# Shaping a minibinder for glycerol-3-phosphate cytidylyltransferase

The target is bacterial glycerol-3-phosphate cytidylyltransferase.

Target sequence: MKRVLTYGTFDLLHIGHINLLRRAKELGDYLIVGLSTDSFNEIKKKESYHSFENRKVILESIKFVDKVIPENTWEQKVEDVQKLKIDLFVMGDDWKGHFDFLKEYCEVIYLPRTKGVSTTKIKTDIDEK

Starting binder: SEEEEKLFAQLFGAMEYAKSLIKKVYNKNKNDKKLAKKLKKEYDEVSKLQKKYLSDVKDKGEVDIAEMKKVIKDLEKQKKELKKELQ

The predicted pose of the binder on its target:
């Protein structure tokens, strides 16, 4: 069984998130998503529209997602890859190179992003009068 | 900034990996007391650095980008040296 891990905030889901999750699942058999907690987002100076609990329920409703775990720290990824016996670590290619330290434990794959969509753009478009 | 977020992920991940690697080399070379003492000191130094950066991020919201890049580079050099000990 090929186990796949990816991380993110996954707030205000859009087709780009779905494409990433689908492609990540298609590379293996079991997809685990590390979902940023609200407290970790505070440390990262990020805000999300939905709470961690709501984002978790939404992600668990996606047929490509097999398990959701919390992302509380930057440091947990080495431990997560080992404890969860991850075979593939997948991120969008805007992260290219930044997770190469995990190559000692598993294959690291950077997938192309879906052009023209982002949570920031959606928020900006909605804030108009 | 996005550059800072990516560097934080890389830096903290690299520090955690370095600690894991130091522990492996230490366990393989317990009979070499001089090397074992050096490795224990190196482990403690990385742990101290981890705490410093986490505190700086939480308290100040910023870390010097040039400093982070230098530490990442130093950790990569340390990784290469440690992997020679595992061969």
């Amino acid at each position: 069984m090929k186990r796949v891990l990816t991380y993110g905030t996954f707030d205000l889901l859009h087709i780009g998130h779905i494409n990433l999750l689908r492609r990540a699942k298609e590379l293996g058999d079991y997809l685990i998503v590390g979902l940023s907690t609200d407290s970790f987002n505070e440390i990262k100076k990020k805000e999300s529209y939905h709470s961690f609990e709501n984002r978790k329920v939404i992600l668990e409703s996606i047929k490509f997602v097999d398990k959701v775990i919390p992302e509380n720290t930057w440091e947990q990824k080495v431990e997560d890859v080992q404890k969860l016996k991850i075979d593939l670590f997948v991120m969008g290619d805007d992260w290219k190179g930044h997770f190469d330290f995990l190559k000692e434990y598993c294959e690291v794959i950077y997938l192309p992003r879906t052009k023209g969509v982002s949570t920031t753009k959606i928020k900006t478009d909605i804030d108009e009068k | 900034s996005e550059e800072e977020e990516k560097l934080f992920a890389q830096l903290f991940g690299a520090m955690e990996y370095a600690k894991s690697l130091i522990k492996k080399v230490y366990n393989k070379n317990k009979n070499d007391k001089k090397l074992a003492k050096k490795l224990k000191k190196e482990y403690d130094e990385v742990s101290k650095l981890q705490k410093k950066y986490l505190s700086d991020v939480k308290d100040k919201g910023e870390v010097d980008i040039a400093e982070m890049k230098k530490v990442i580079k130093d950790l990569e050099k340390q990784k290469k040296e440690l992997k020679k000990e595992l061969q």

Every structure and outcome here is a computed prediction, and none has been tested in the lab.

## Around the target's Glu75 and Asp94

Problem: Give me a call on E16Y in the binder: keep, cut, or indifferent?

Solution: Cut; predicted binding worsens. Glu16, on the binder's first helix, rests against target Glu75. With tyrosine there, the binder cannot be placed reliably, so the cause is unclear. The starting binder remains the reference, the best design so far and the one each candidate is made from.

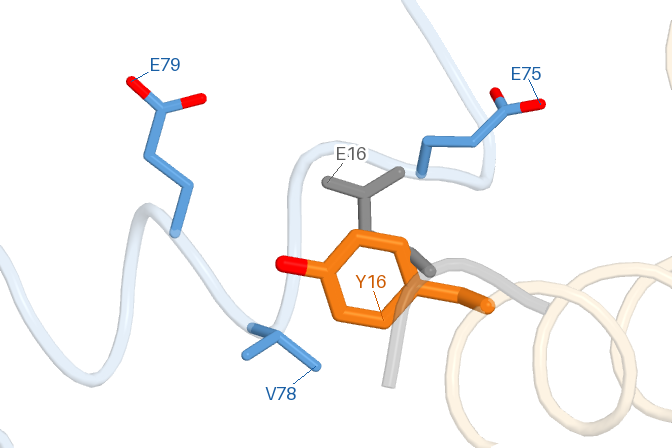
E16Y near target Glu75, Val78 and Glu79, with the old side chain gray, the new one orange and target residues blue. Dashes in these pictures mark polar contacts in a single prediction; the description keeps to bonds found in a majority of the models.

Problem: Were the binder to carry K6I, how would it fare against the reference?

Solution: Likely worse. Binder Lys6, in helix 1, hydrogen-bonds to the backbone of target Asp94 and lies against Trp95 and Tyr-free His98's imidazole ring. An isoleucine side chain cannot make that bond, which may be why this candidate finds no dependable placement.

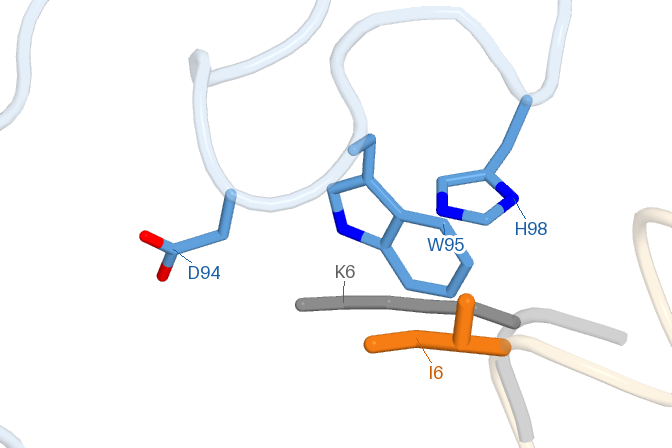
K6I beside target Asp94, Trp95 and His98.

Problem: Consider L54H. Does it raise, lower, or preserve predicted binding?

Solution: It raises it greatly. Leu54, in binder helix 2, only grazes target Trp74. Histidine sits against that ring and hydrogen-bonds to target Glu75, although binder Lys58 loses touch with target Ile43. A compact polar ring seems to suit this pairing of an aromatic and an acid. L54H joins the reference.

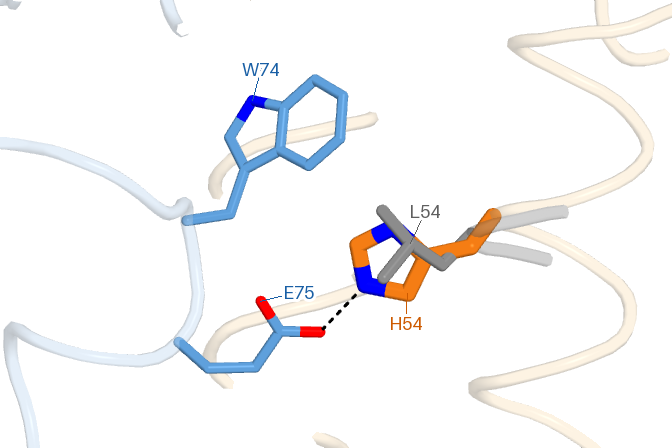
L54H beside target Trp74 and Glu75.

## Along the first helix

Problem: What is your call on F12W: keep, cut, or indifferent?

Solution: Cut; modelled binding worsens sharply. Binder Phe12 nestles against target Trp74 and Glu75, while the tryptophan candidate yields no trustworthy complex. There may be no room for more than a phenyl ring.

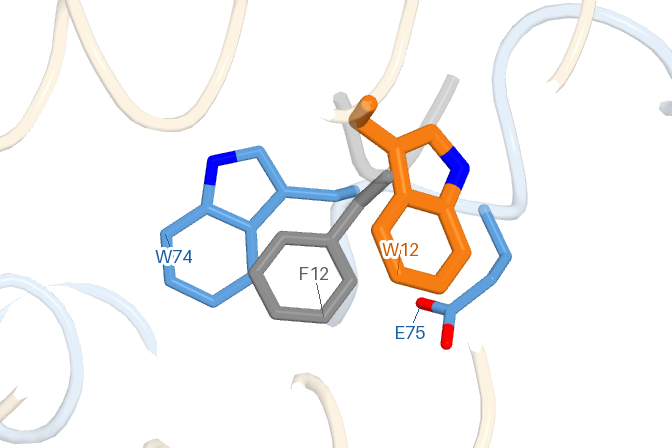
F12W beside target Trp74 and Glu75.

Problem: How would a binder carrying L7Q compare with the reference?

Solution: Likely worse. Binder Leu7 merely brushes target His98, and glutamine makes no lasting contact. Elsewhere, binder Ala9 leaves target Phe99, Gln10 loses its packing against target His98, and Lys24 takes over from Lys83 in pairing with target Glu104. The cost appears to be indirect.

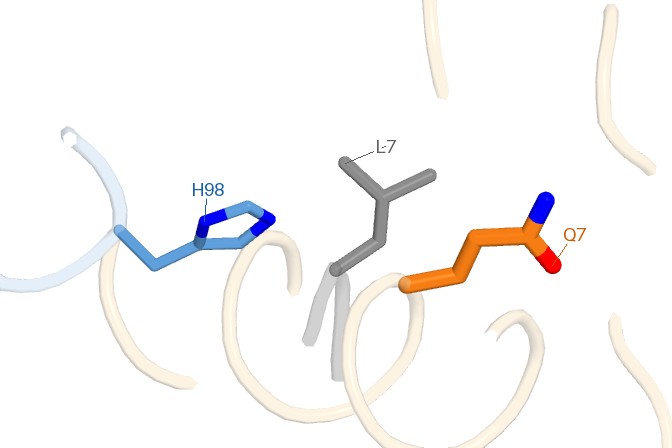
L7Q near target His98.

Problem: Consider F12Y. Does predicted binding rise, fall, or hold?

Solution: It falls steeply. Tyrosine keeps phenylalanine's contacts with target Trp74 and Glu75, but binder His54 comes off Trp74, among other shifts. As with tryptophan, extra bulk seems unwelcome, even a single hydroxyl.

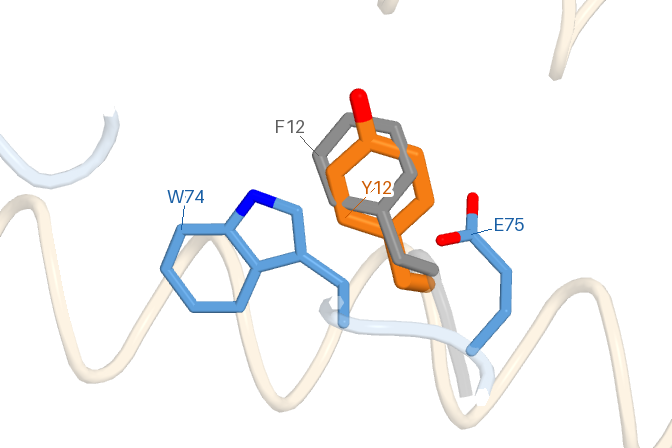
F12Y beside target Trp74 and Glu75.

Problem: Keep, cut, or indifferent on A9Q?

Solution: Cut; computed binding weakens. Binder Ala9 tucks against target Trp95 and Phe99. Glutamine retains both and adds hydrogen bonds to target Lys77 and the Trp74 backbone, while binder Glu16 slips off target Val78. Fitting a longer polar group among aromatic rings may cost more than those bonds repay.

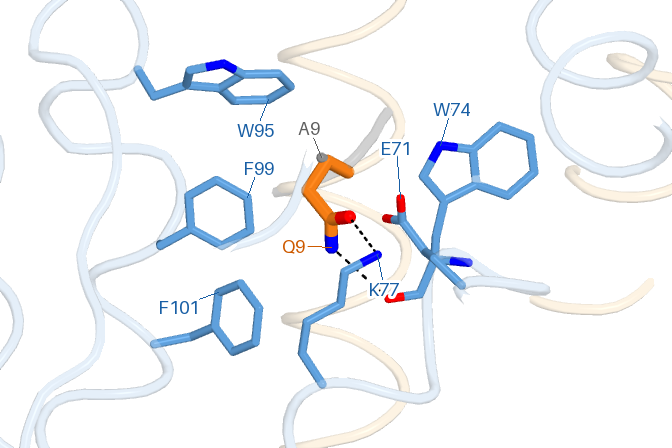
A9Q among target Trp74, Lys77, Trp95 and Phe99.

## Charged and polar partners

Problem: Were the binder to carry K83E, how would it fare?

Solution: Likely worse than the reference. Lys83, in binder helix 3, forms a salt bridge with target Glu104. The replacement puts two negative charges close together, probably turning attraction into repulsion.

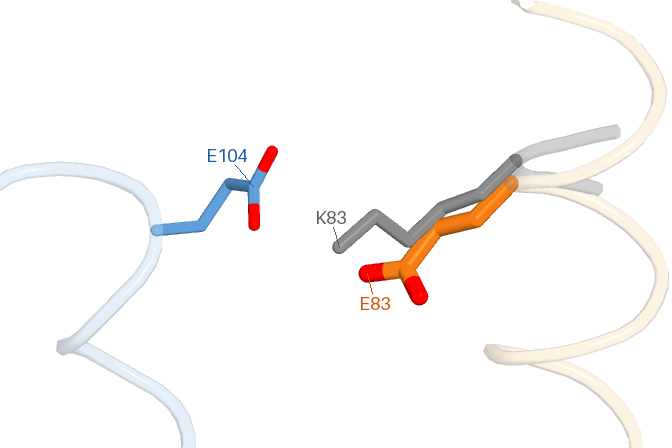
K83E beside target Glu104.

Problem: Consider E5I. Does it raise, lower, or preserve modelled binding?

Solution: It lowers it greatly. Binder Glu5, early in helix 1, pairs with the positive charge of target Lys46 and touches Trp95. Isoleucine contacts target Lys46 and Trp74 but has no charge to offer, and binder His54 loses its hold on Trp74. Hydrophobic contact looks a poor substitute for this salt bridge.

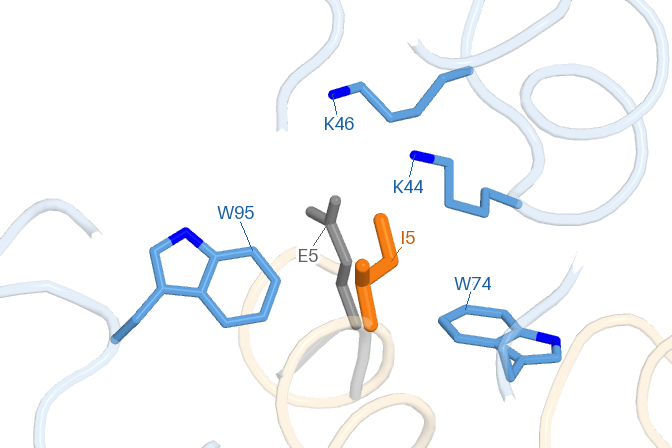
E5I among target Lys44, Lys46, Trp74 and Trp95.

Problem: Give me a call on K6Y: keep, cut, or indifferent?

Solution: Cut; predicted binding worsens. In the current reference, binder Lys6 makes both a backbone hydrogen bond and a salt bridge with target Asp94. Tyrosine still hydrogen-bonds to Asp94 and meets target Trp95 and His98, which points to the lost positive charge as a cause.

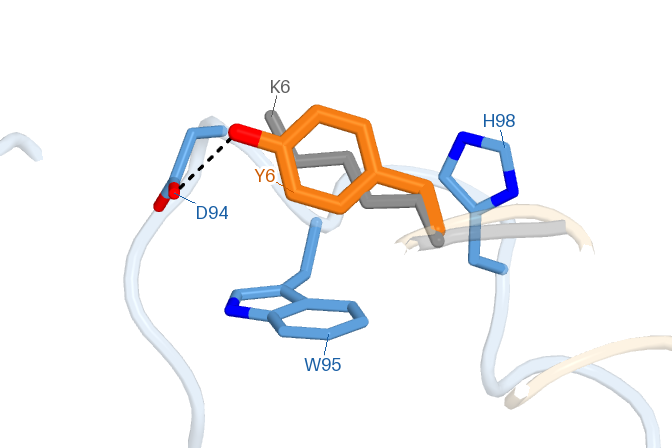
K6Y beside target Asp94, Trp95 and His98.

Problem: How would a candidate with Q10G fare against the reference?

Solution: Likely far worse. Binder Gln10 lies against target His98 and hydrogen-bonds to it, whereas glycine scarcely reaches His98 or Phe101. Besides giving up that grip, the flexible glycine may destabilize helix 1.

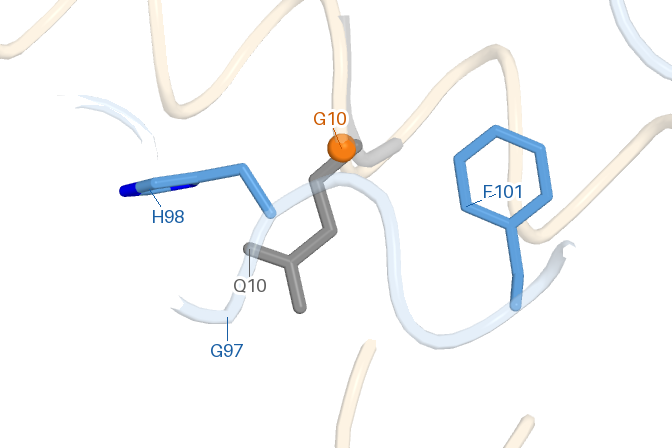
Q10G near target Gly97, His98 and Phe101.

## The two target tryptophans

Problem: Consider F8L. Is binding expected to rise, fall, or hold?

Solution: It is expected to rise. Like the phenylalanine it replaces in helix 1, leucine leans on target Trp74, and now binder Val57 reaches that ring too. The smaller side chain may let helix 2 close in. F8L is carried forward alongside L54H.

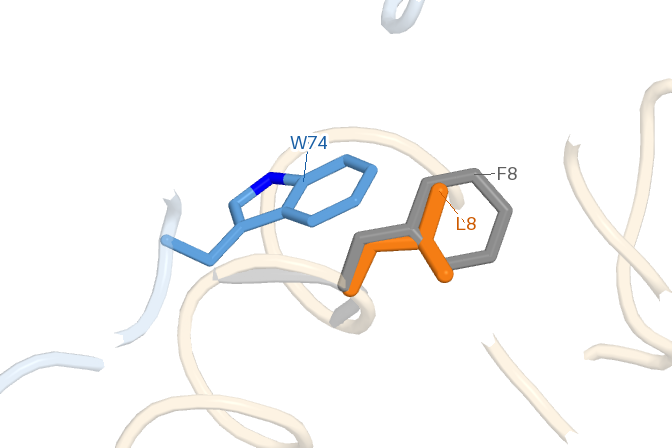
F8L beside target Trp74.

Problem: Keep, cut, or indifferent on H54Y?

Solution: Cut; predicted binding is far worse. Tyrosine preserves histidine's contact with target Trp74 and its hydrogen bond to Glu75, and also presses against Glu75. Binder Ala9 loses target Trp95, but the contacts hardly explain so large a drop. The longer ring may simply fit less well.

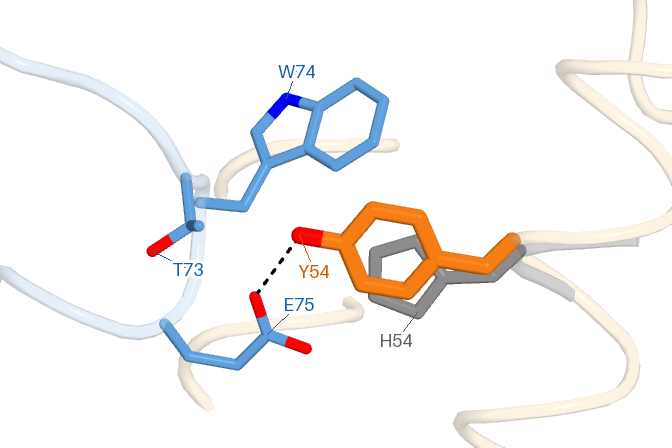
H54Y beside target Thr73, Trp74 and Glu75.

Problem: Were the binder to carry K6E, how would it compare?

Solution: Likely far worse than the reference. The lysine that pairs with target Asp94 becomes an acid, and the binder's position turns uncertain. With neutral replacements hurting and charge reversal hurting badly, this position appears to want a positive charge.

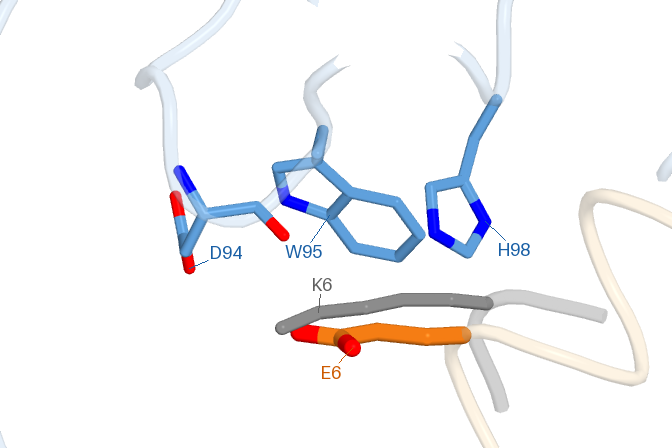
K6E beside target Asp94, Trp95 and His98.

## From target Val78 to Glu104

Problem: Consider E16F. Does it raise, lower, or preserve computed binding?

Solution: It lowers it. Binder Glu16 touches target Glu75 and Val78. Phenylalanine keeps both and extends to Glu79, while binder Ala9 parts from target Trp95. Tyrosine also lost here, so an aromatic ring may be ill suited to this largely polar patch.

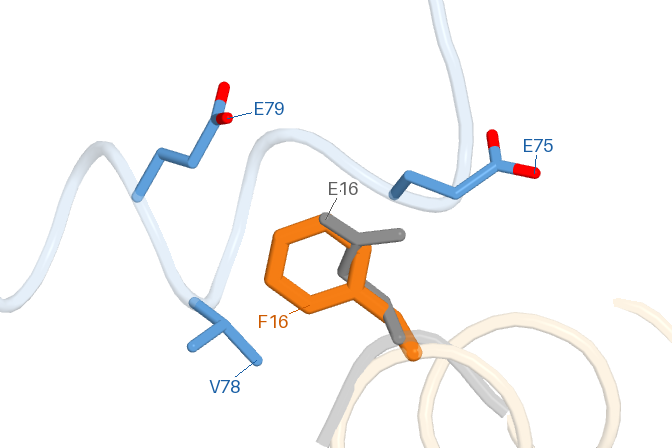
E16F near target Glu75, Val78 and Glu79.

Problem: What is your call on G13Y: keep, cut, or indifferent?

Solution: Cut; modelled binding worsens. Gly13, in binder helix 1, skims target Val78 and Phe101. Tyrosine reaches target Trp74, Trp95, Phe99 and Phe101 and hydrogen-bonds to Lys77. However, the whole binder shifts, costing its Gln10 the bond to target His98 and its Ala9 the contact with Phe99. The new ring seems to displace a better arrangement.

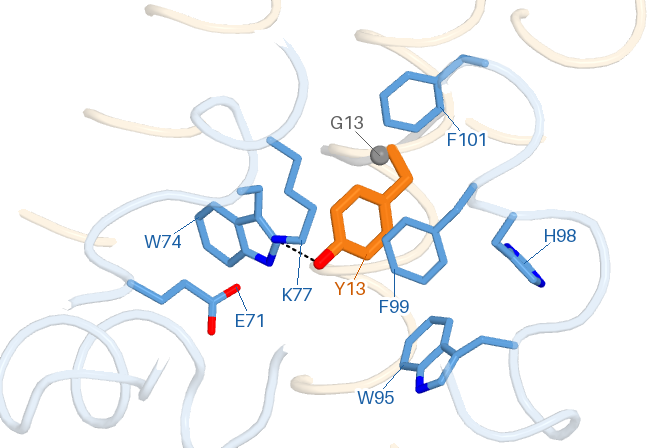
G13Y among target Trp74, Lys77, Trp95, Phe99 and Phe101, with the old binder laid onto the new pose.

Problem: Were the binder to carry Y17V, how would it fare?

Solution: Likely better than the reference. Tyr17, in binder helix 1, hydrogen-bonds to target Glu104 and rests on Tyr105. Valine meets target Phe101 instead, and binder Lys79 gains a salt bridge to Glu104. Those gains apparently outweigh losing the salt bridge from binder Lys6 to Asp94 and the contact from binder Ala9 to Trp95. Y17V is kept.

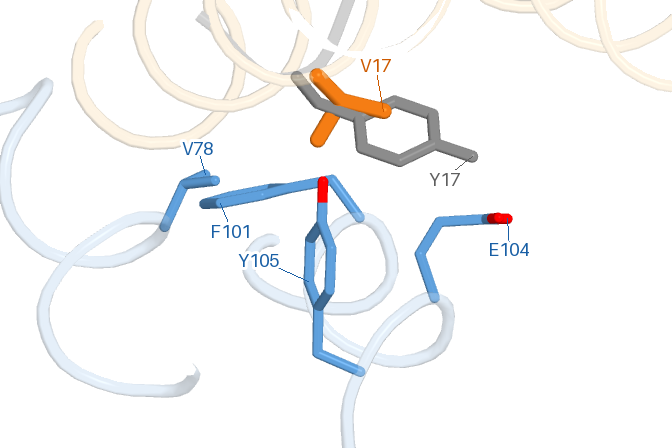
Y17V near target Val78, Phe101, Glu104 and Tyr105.

## The whole interface

The best candidate carries F8L, Y17V and L54H. It ranks far above the starting binder, and its interface is predicted with confidence.

Final binder: SEEEEKLLAQLFGAMEVAKSLIKKVYNKNKNDKKLAKKLKKEYDEVSKLQKKYHSDVKDKGEVDIAEMKKVIKDLEKQKKELKKELQ

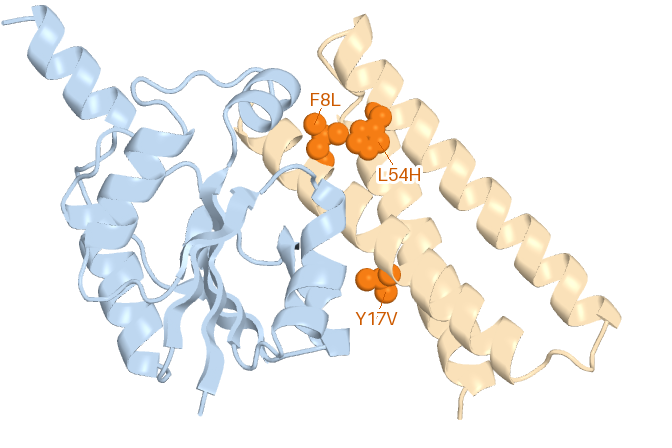
The final complex, with the target pale blue, the binder pale orange and the side chains that differ from the start as orange spheres.

The predictions favor modest side chains against this target's aromatic residues. Binder Leu8, Phe12, His54 and Val57 gather around target Trp74, with His54 also hydrogen-bonding to Glu75. Small hydrophobic residues at binder positions 9 and 17 meet target Phe99 and Phe101.

Around that core, they favor matched polar partners: an acid at binder position 5 for target Lys46, lysine at 6 for Asp94, glutamine at 10 for His98, and lysines at 79 and 83 for Glu104.

They argue against aromatic rings at binder positions 13 and 16, enlarging Ala9, Phe12 or His54, making Leu7 polar, trimming Gln10 to glycine, and removing or reversing the paired charges. Here a larger side chain often adds contacts and still lowers predicted binding.